Scientist: The starting design is a 93-residue minibinder: SNEEAAELGFDLDAVREAIERGDQRAWNLSGYSEEQLRVIATALAEQGSANAWRVYYMYVVALIAQRPSPELYELMYEVKQRVLAALRREAAQ

Its target is a WWE domain-containing protein from Mucorineae, possibly just one domain of it: MAVEWVYASGSNWVRFDVESQHIIEELWLRDAATWFNSQSFRGPVYVDTSEMVVMYGSTAYTIARRSL

How do they fit together?

Colleague: All structures and binding effects here are computed; none is a laboratory measurement. On binder helix 4, Y57, M58, V61, I64 and A65 cover target strands bearing W35, Y46, V53 and M55. Binder R54 forms a salt bridge with target E51, while helix 5 contributes M76 and K80.

Scientist: What does N28R do?

Colleague: This binder loop asparagine grazes target S58 and T59. With arginine, predicted affinity falls sharply. No reliable pose emerges; perhaps the longer, charged side chain cannot fit there.

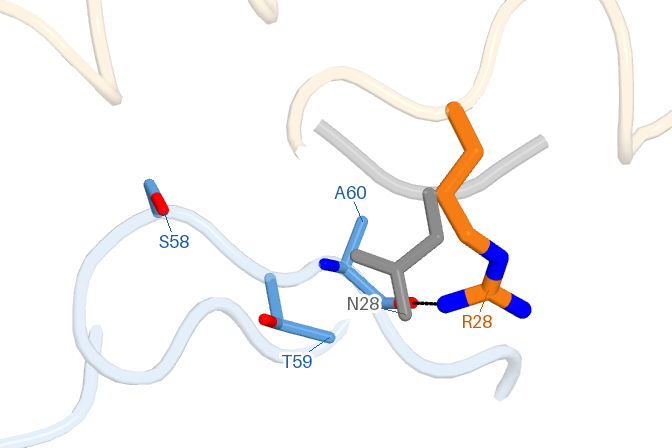
N28R near target S58, T59 and A60, with the old side chain gray, the new one orange and target residues blue. Only one of the repeated predictions is pictured each time, with dashes for its possible hydrogen bonds; the text follows the consensus of the predictions, so the two can differ.

Scientist: And L29T with M76I?

Colleague: Loop residue L29 rests on target S58, and M76 on target Y46. The mutant scores below the start. Its placement is uncertain, and either beta-branched replacement could be disturbing the packing.

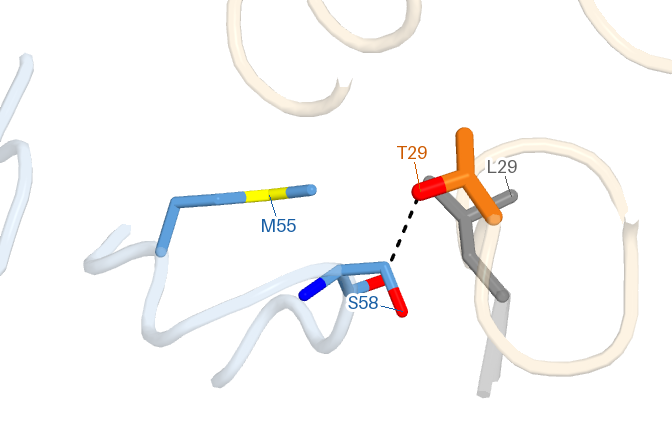
L29T beside target M55 and S58.

Scientist: What about L84K, on helix 5?

Colleague: L84 has no lasting target contact. Predicted binding is improved, and this mutant becomes the incumbent, the design that subsequent changes build on. The lysine has no steady partner either, so contacts don't explain the gain.

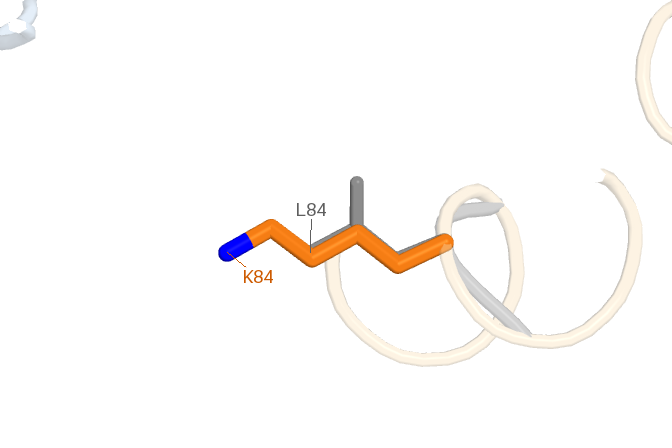
L84K, with no target residue close enough to draw.

Scientist: Suppose V61A comes with Y73E?

Colleague: V61 nestles among target W35, Y46 and M55, while Y73 on helix 5 brushes that tryptophan. The mutant is predicted to bind far more weakly. It has no dependable pose. Alanine may leave a hydrophobic gap, though the glutamate could also contribute.

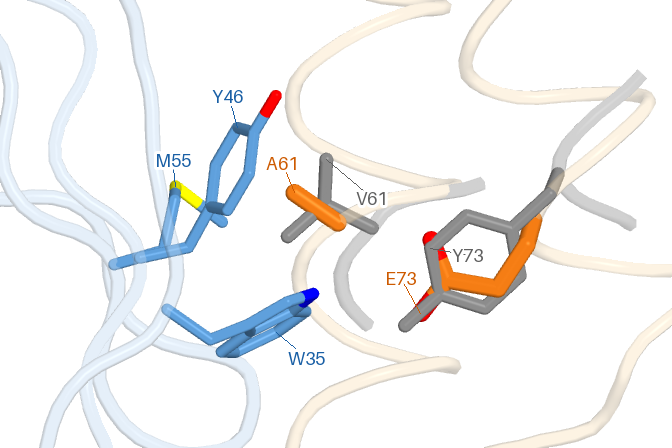
V61A and Y73E with target W35, Y46 and M55.

Scientist: How does E74R fare?

Colleague: E74, on helix 5, doesn't engage the target. Predicted binding is essentially unchanged, so the incumbent stays. Binder S30 gains a backbone hydrogen bond with target S58, but the arginine finds no partner, which may explain why reversing the charge matters little.

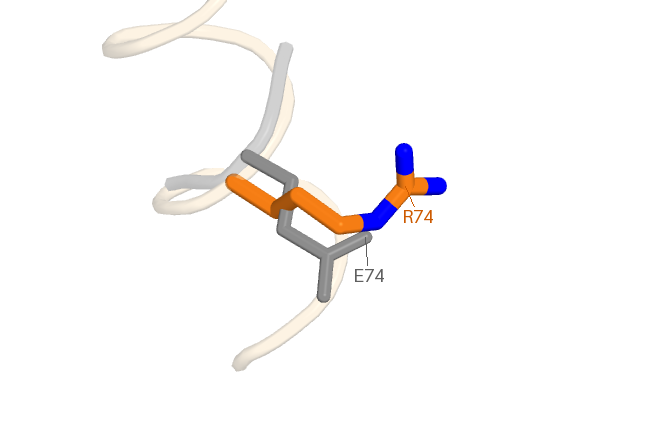
E74R, with no target residue within drawing range.

Scientist: And V61Y?

Colleague: This replaces the valine lying against target W35, Y46 and M55. Predicted affinity falls steeply, and no convincing pose remains. Tyrosine is probably too bulky; together with the alanine mutant, that suggests a closely fitted site.

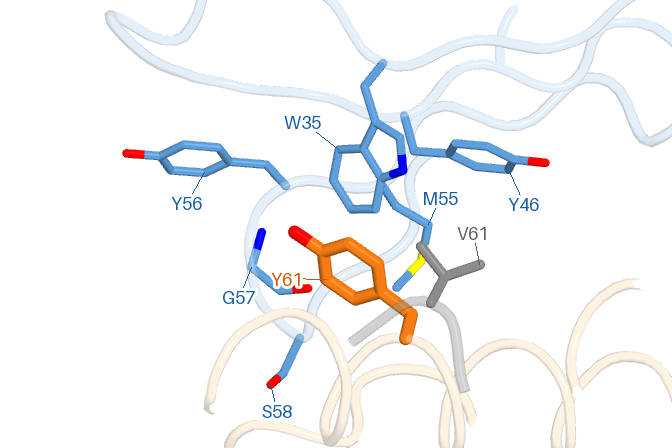
V61Y laid onto the earlier pose, with target W35, Y46 and M55.

Scientist: What happens with K80R?

Colleague: K80 forms salt bridges with target D48 and E51 and a hydrogen bond with target S50. The change is predicted to be advantageous and is kept. Arginine bridges target D31 and D48 and hydrogen-bonds to the D31 backbone; its broad guanidinium group seems suited to spanning these acids. Binder K84 now also pairs with D31 and binder A65 meets target G57, although binder L29 loses a backbone hydrogen bond to target S58.

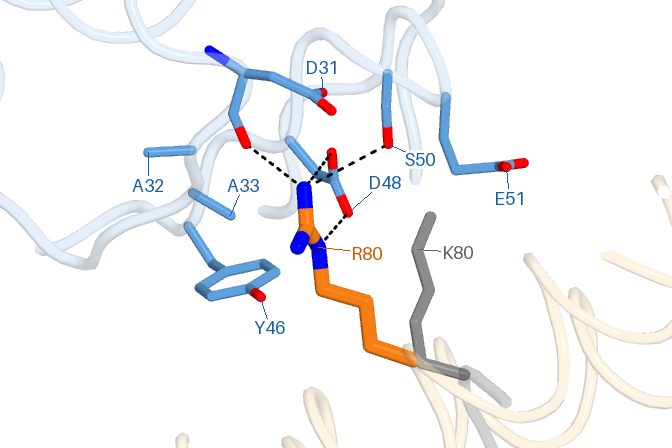
K80R among target D31, D48, S50 and E51.

Scientist: And R80V?

Colleague: That removes the arginine linking target D31 and D48. The mutant scores far below the incumbent. It cannot be placed reliably, presumably because valine has neither the reach nor the charge for those acids.

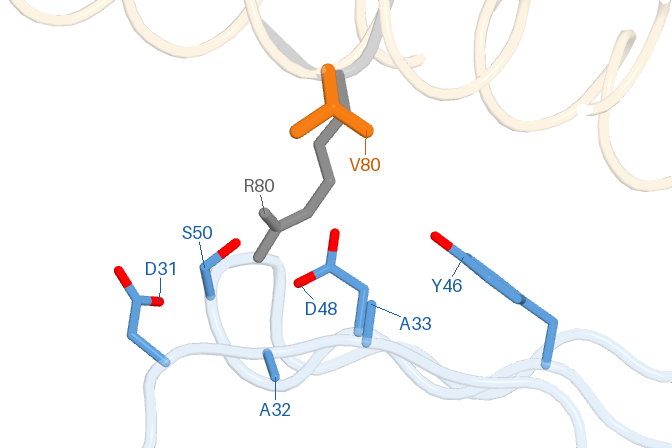
R80V laid onto the earlier pose, near target D31 and D48.

Scientist: What of R54V, on helix 4?

Colleague: R54 lies against target E51 in a salt bridge. Predicted binding is greatly reduced. The binder adopts a different pose, with valine against target R66, suggesting that the charge pair helps set its orientation.

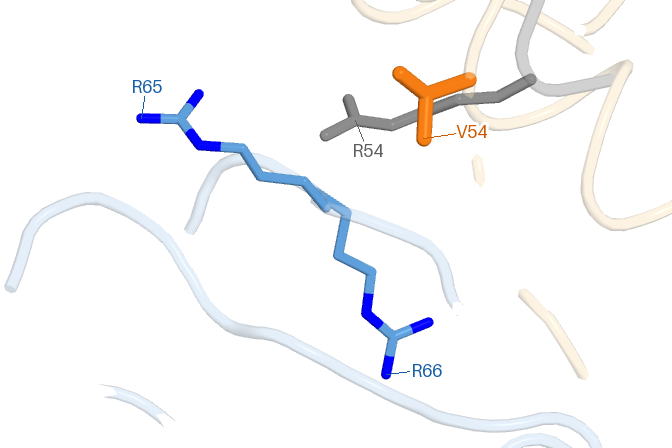
R54V near target R65 and R66, with the earlier binder laid onto the mutant's pose.

Scientist: How about M58R with L87R?

Colleague: M58 sits on target V53 and M55, and L87 on helix 5 just reaches target E51. Predicted affinity rises substantially, and both changes enter the incumbent. R58 lies against target M55 and A60, while R87 pairs with target E51 and hydrogen-bonds to the backbone of target S50. Binder R80 also settles against target A32, A33 and D48. Better charge matching may help, but neither change can be credited alone.

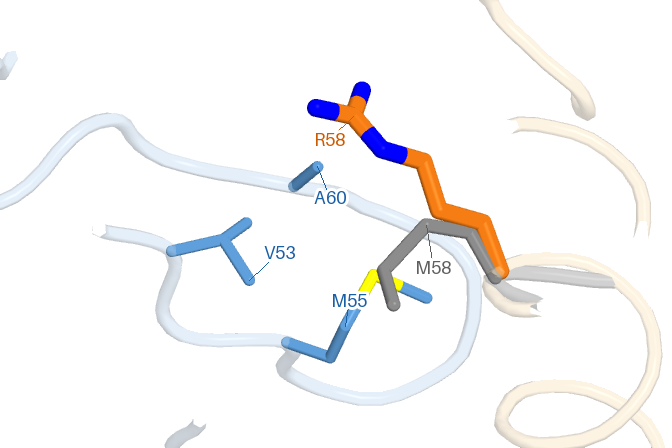
M58R with target V53, M55 and A60.

Scientist: What about R58F with Y77R?

Colleague: R58 contacts target M55 and A60; Y77 on helix 5 has no regular partner. The pair is predicted to be very damaging. Phenylalanine covers target V53, M55 and A60, and R77 stays unengaged. Binder R80 loses target A32 and binder R87 its bond to target S50, so helix 5 may sit less well.

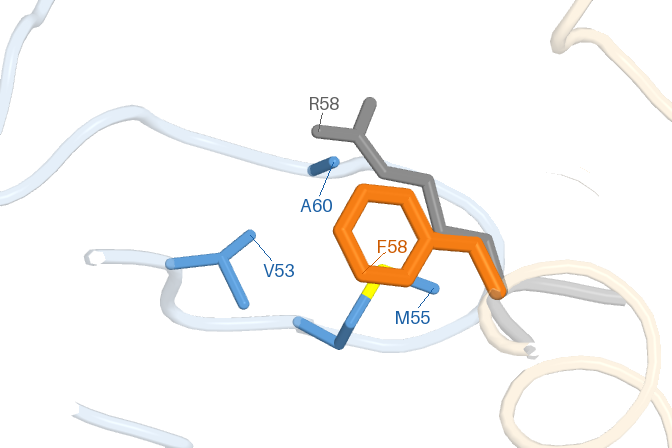
R58F beside target V53, M55 and A60.

Scientist: And R58Y with Y59E?

Colleague: Again R58 starts on target M55 and A60, while its neighbour Y59 makes no persistent contact. This mutant scores far below the incumbent. The new tyrosine touches target V53 and M55 and hydrogen-bonds to target E51, but binder Y57 loses its packing on E51 and binder R87 its bond to target S50. That rearrangement or the added negative charge could be responsible.

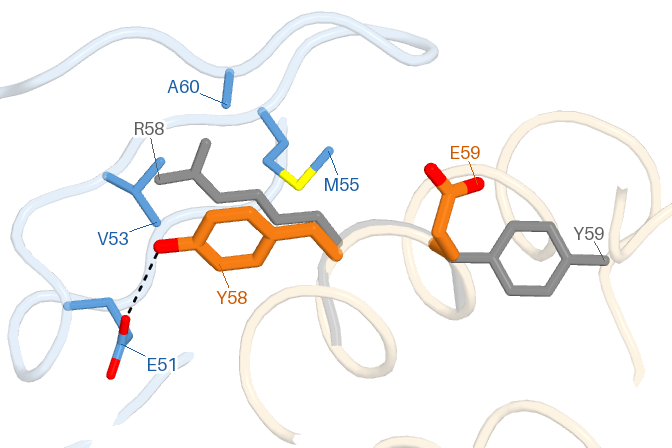
R58Y and Y59E with target E51, V53, M55 and A60.

Scientist: What does K84E do?

Colleague: In the incumbent, K84 forms a salt bridge with target D31. Predicted affinity falls. Glutamate holds no contact, and binder R80 loses its own D31 salt bridge and its packing on target A32 and A33. Repulsion from that acidic loop is a plausible cause.

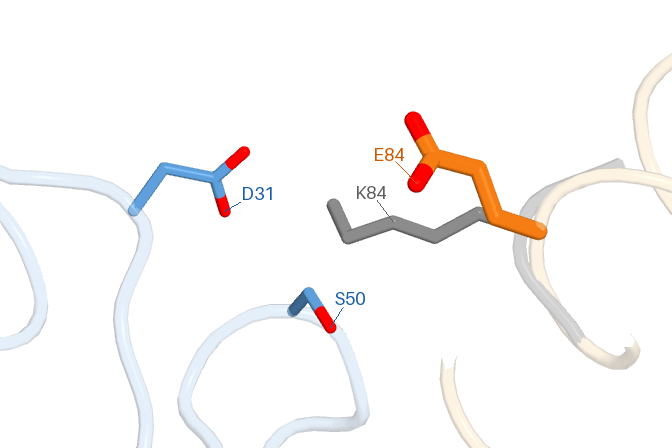
K84E near target D31 and S50.

Scientist: And S30L?

Colleague: This loop serine hydrogen-bonds to target S58. The mutant is predicted to bind much more weakly. Leucine makes no stable contact, and its side chain cannot hydrogen-bond, which probably costs the loop an attachment point.

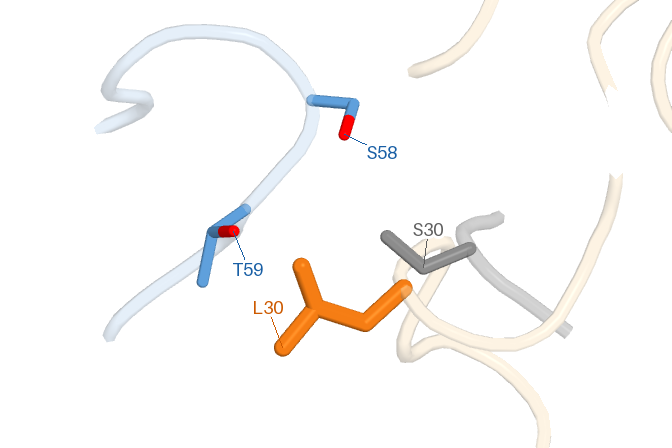
S30L beside target S58 and T59.

Scientist: How does V83F fare?

Colleague: V83, on helix 5, only skims target E51. Predicted binding is strongly reduced. Phenylalanine presses on E51, but binder Y57 loses that contact, and binder R80 loses its salt bridge and hydrogen bond to target D31. The ring appears to crowd the polar network.

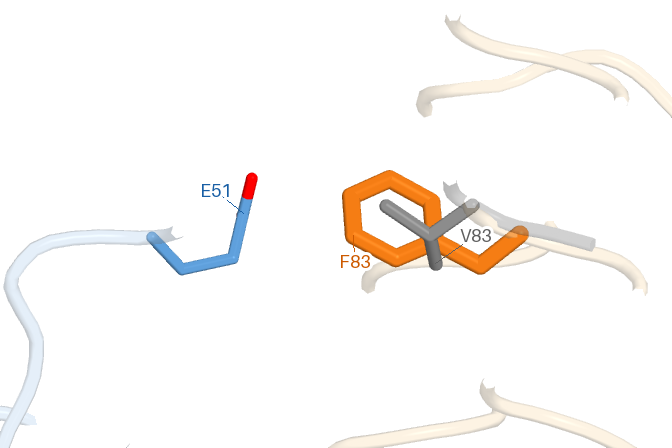
V83F next to target E51.

Scientist: What about Y57L with M76A?

Colleague: Y57 hydrogen-bonds to target Y46 and D48 and lies against them and E51; binder M76 also touches Y46. The mutant scores below the incumbent. Leucine scarcely reaches Y46, and alanine contacts target W35, which binder V61 and A65 lose. Binder R80 gains a hydrogen bond to target S50. The missing hydroxyl and shifted packing may both matter, but the changes can't be separated.

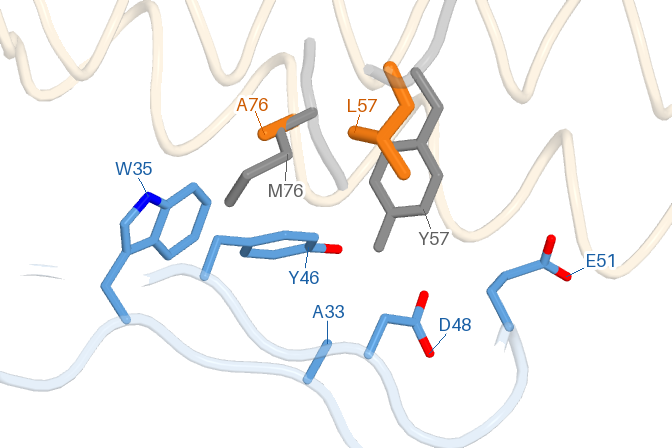
Y57L and M76A with target W35, Y46, D48 and E51.

Scientist: And Y57K?

Colleague: It replaces the same tyrosine, set against target Y46, D48 and E51. Predicted affinity falls a long way, with no trustworthy pose. Despite the nearby acids, a positive charge apparently cannot stand in for the ring and its hydroxyl.

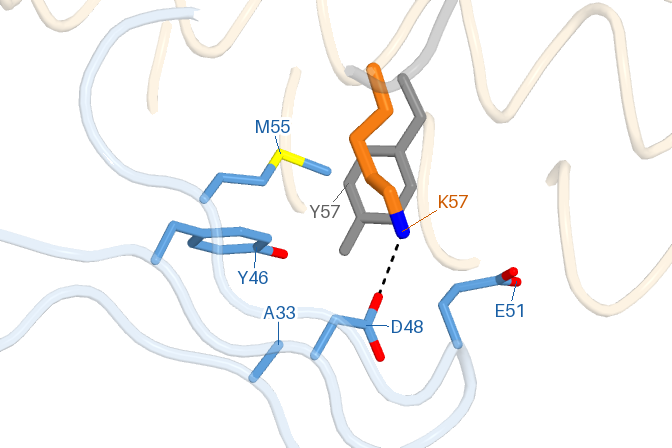
Y57K among target Y46, D48 and E51.

Scientist: What does R58F do alone?

Colleague: It exchanges only the arginine on target M55 and A60. Predicted binding is greatly reduced, so this change is costly even without Y77R. Phenylalanine adds target V53, binder L29 engages target S58, and binder R54 bonds to the backbone of target E51. Yet binder R80 again loses target A32, and R87 its bond to target S50, which may outweigh those gains.

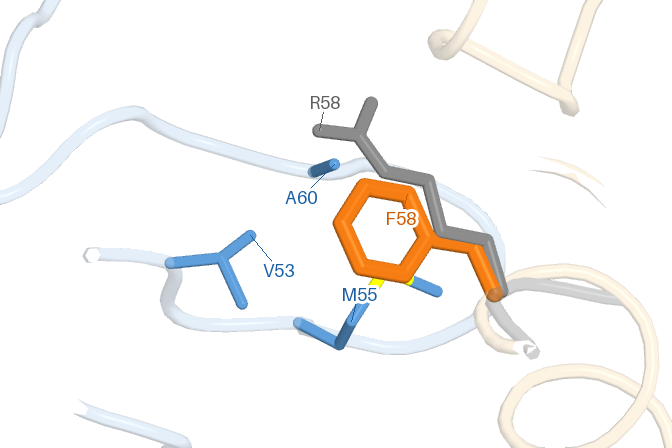
R58F with target V53, M55 and A60.

Scientist: And R58L?

Colleague: From the same arginine contacts, target M55 and A60, the change is predicted to be highly damaging. Leucine rests on target V53 and M55, while binder R80 slips off target A32 and A33. Every alternative modelled at 58 touches V53, so arginine may favor a seating that suits helix 5 better.

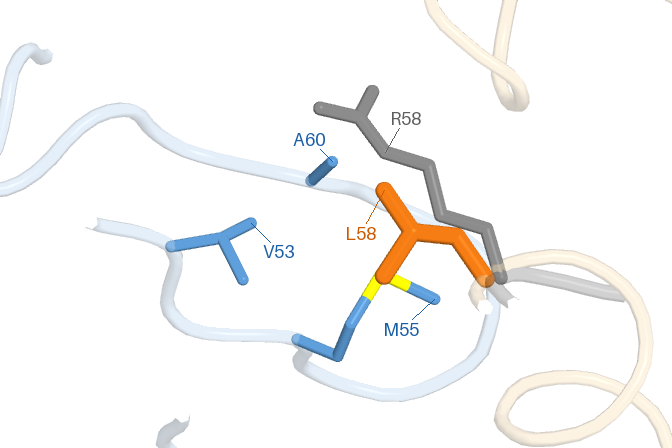
R58L near target V53, M55 and A60.

Scientist: Which design ranks highest overall?

Colleague: The one carrying M58R, K80R, L84K and L87R, which has a confidently modelled interface and is predicted to bind far more tightly than the start: SNEEAAELGFDLDAVREAIERGDQRAWNLSGYSEEQLRVIATALAEQGSANAWRVYYRYVVALIAQRPSPELYELMYEVRQRVKAARRREAAQ

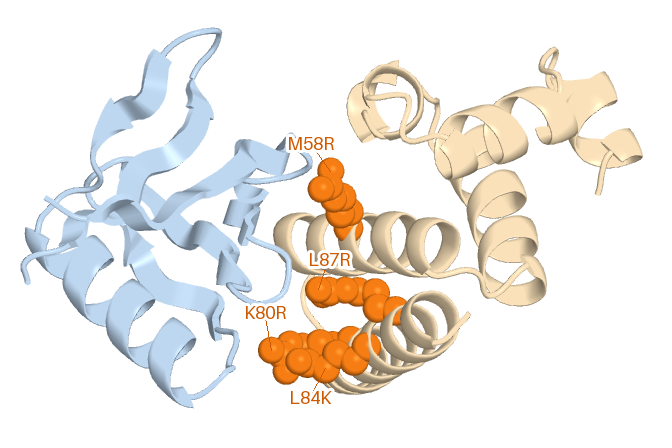
The whole final complex, target pale blue and binder pale orange, with side chains that differ from the start as orange spheres.

Scientist: So what does this target want from a binder?

Colleague: The predictions favor a snug hydrophobic centre bordered by positive charge. On helix 4, that means compact V61 against target W35, Y46 and M55, supported by binder I64, A65 and helix 5's M76, with a tyrosine at 57 to hydrogen-bond to target Y46 and D48. Arginines at 54, 80 and 87 and lysine at 84 meet the target acids D31, D48 and E51. Arginine is also preferred at 58, though it forms no salt bridge, and serine at 30 holds the loop to target S58.

They disfavor bulky replacements at binder positions 28, 30, 61 and 83, valine at 54 or 80, lysine at 57, an acid at 84, and leucine or aromatic rings at 58. Extra local packing seems a poor trade when it loosens the surrounding polar contacts.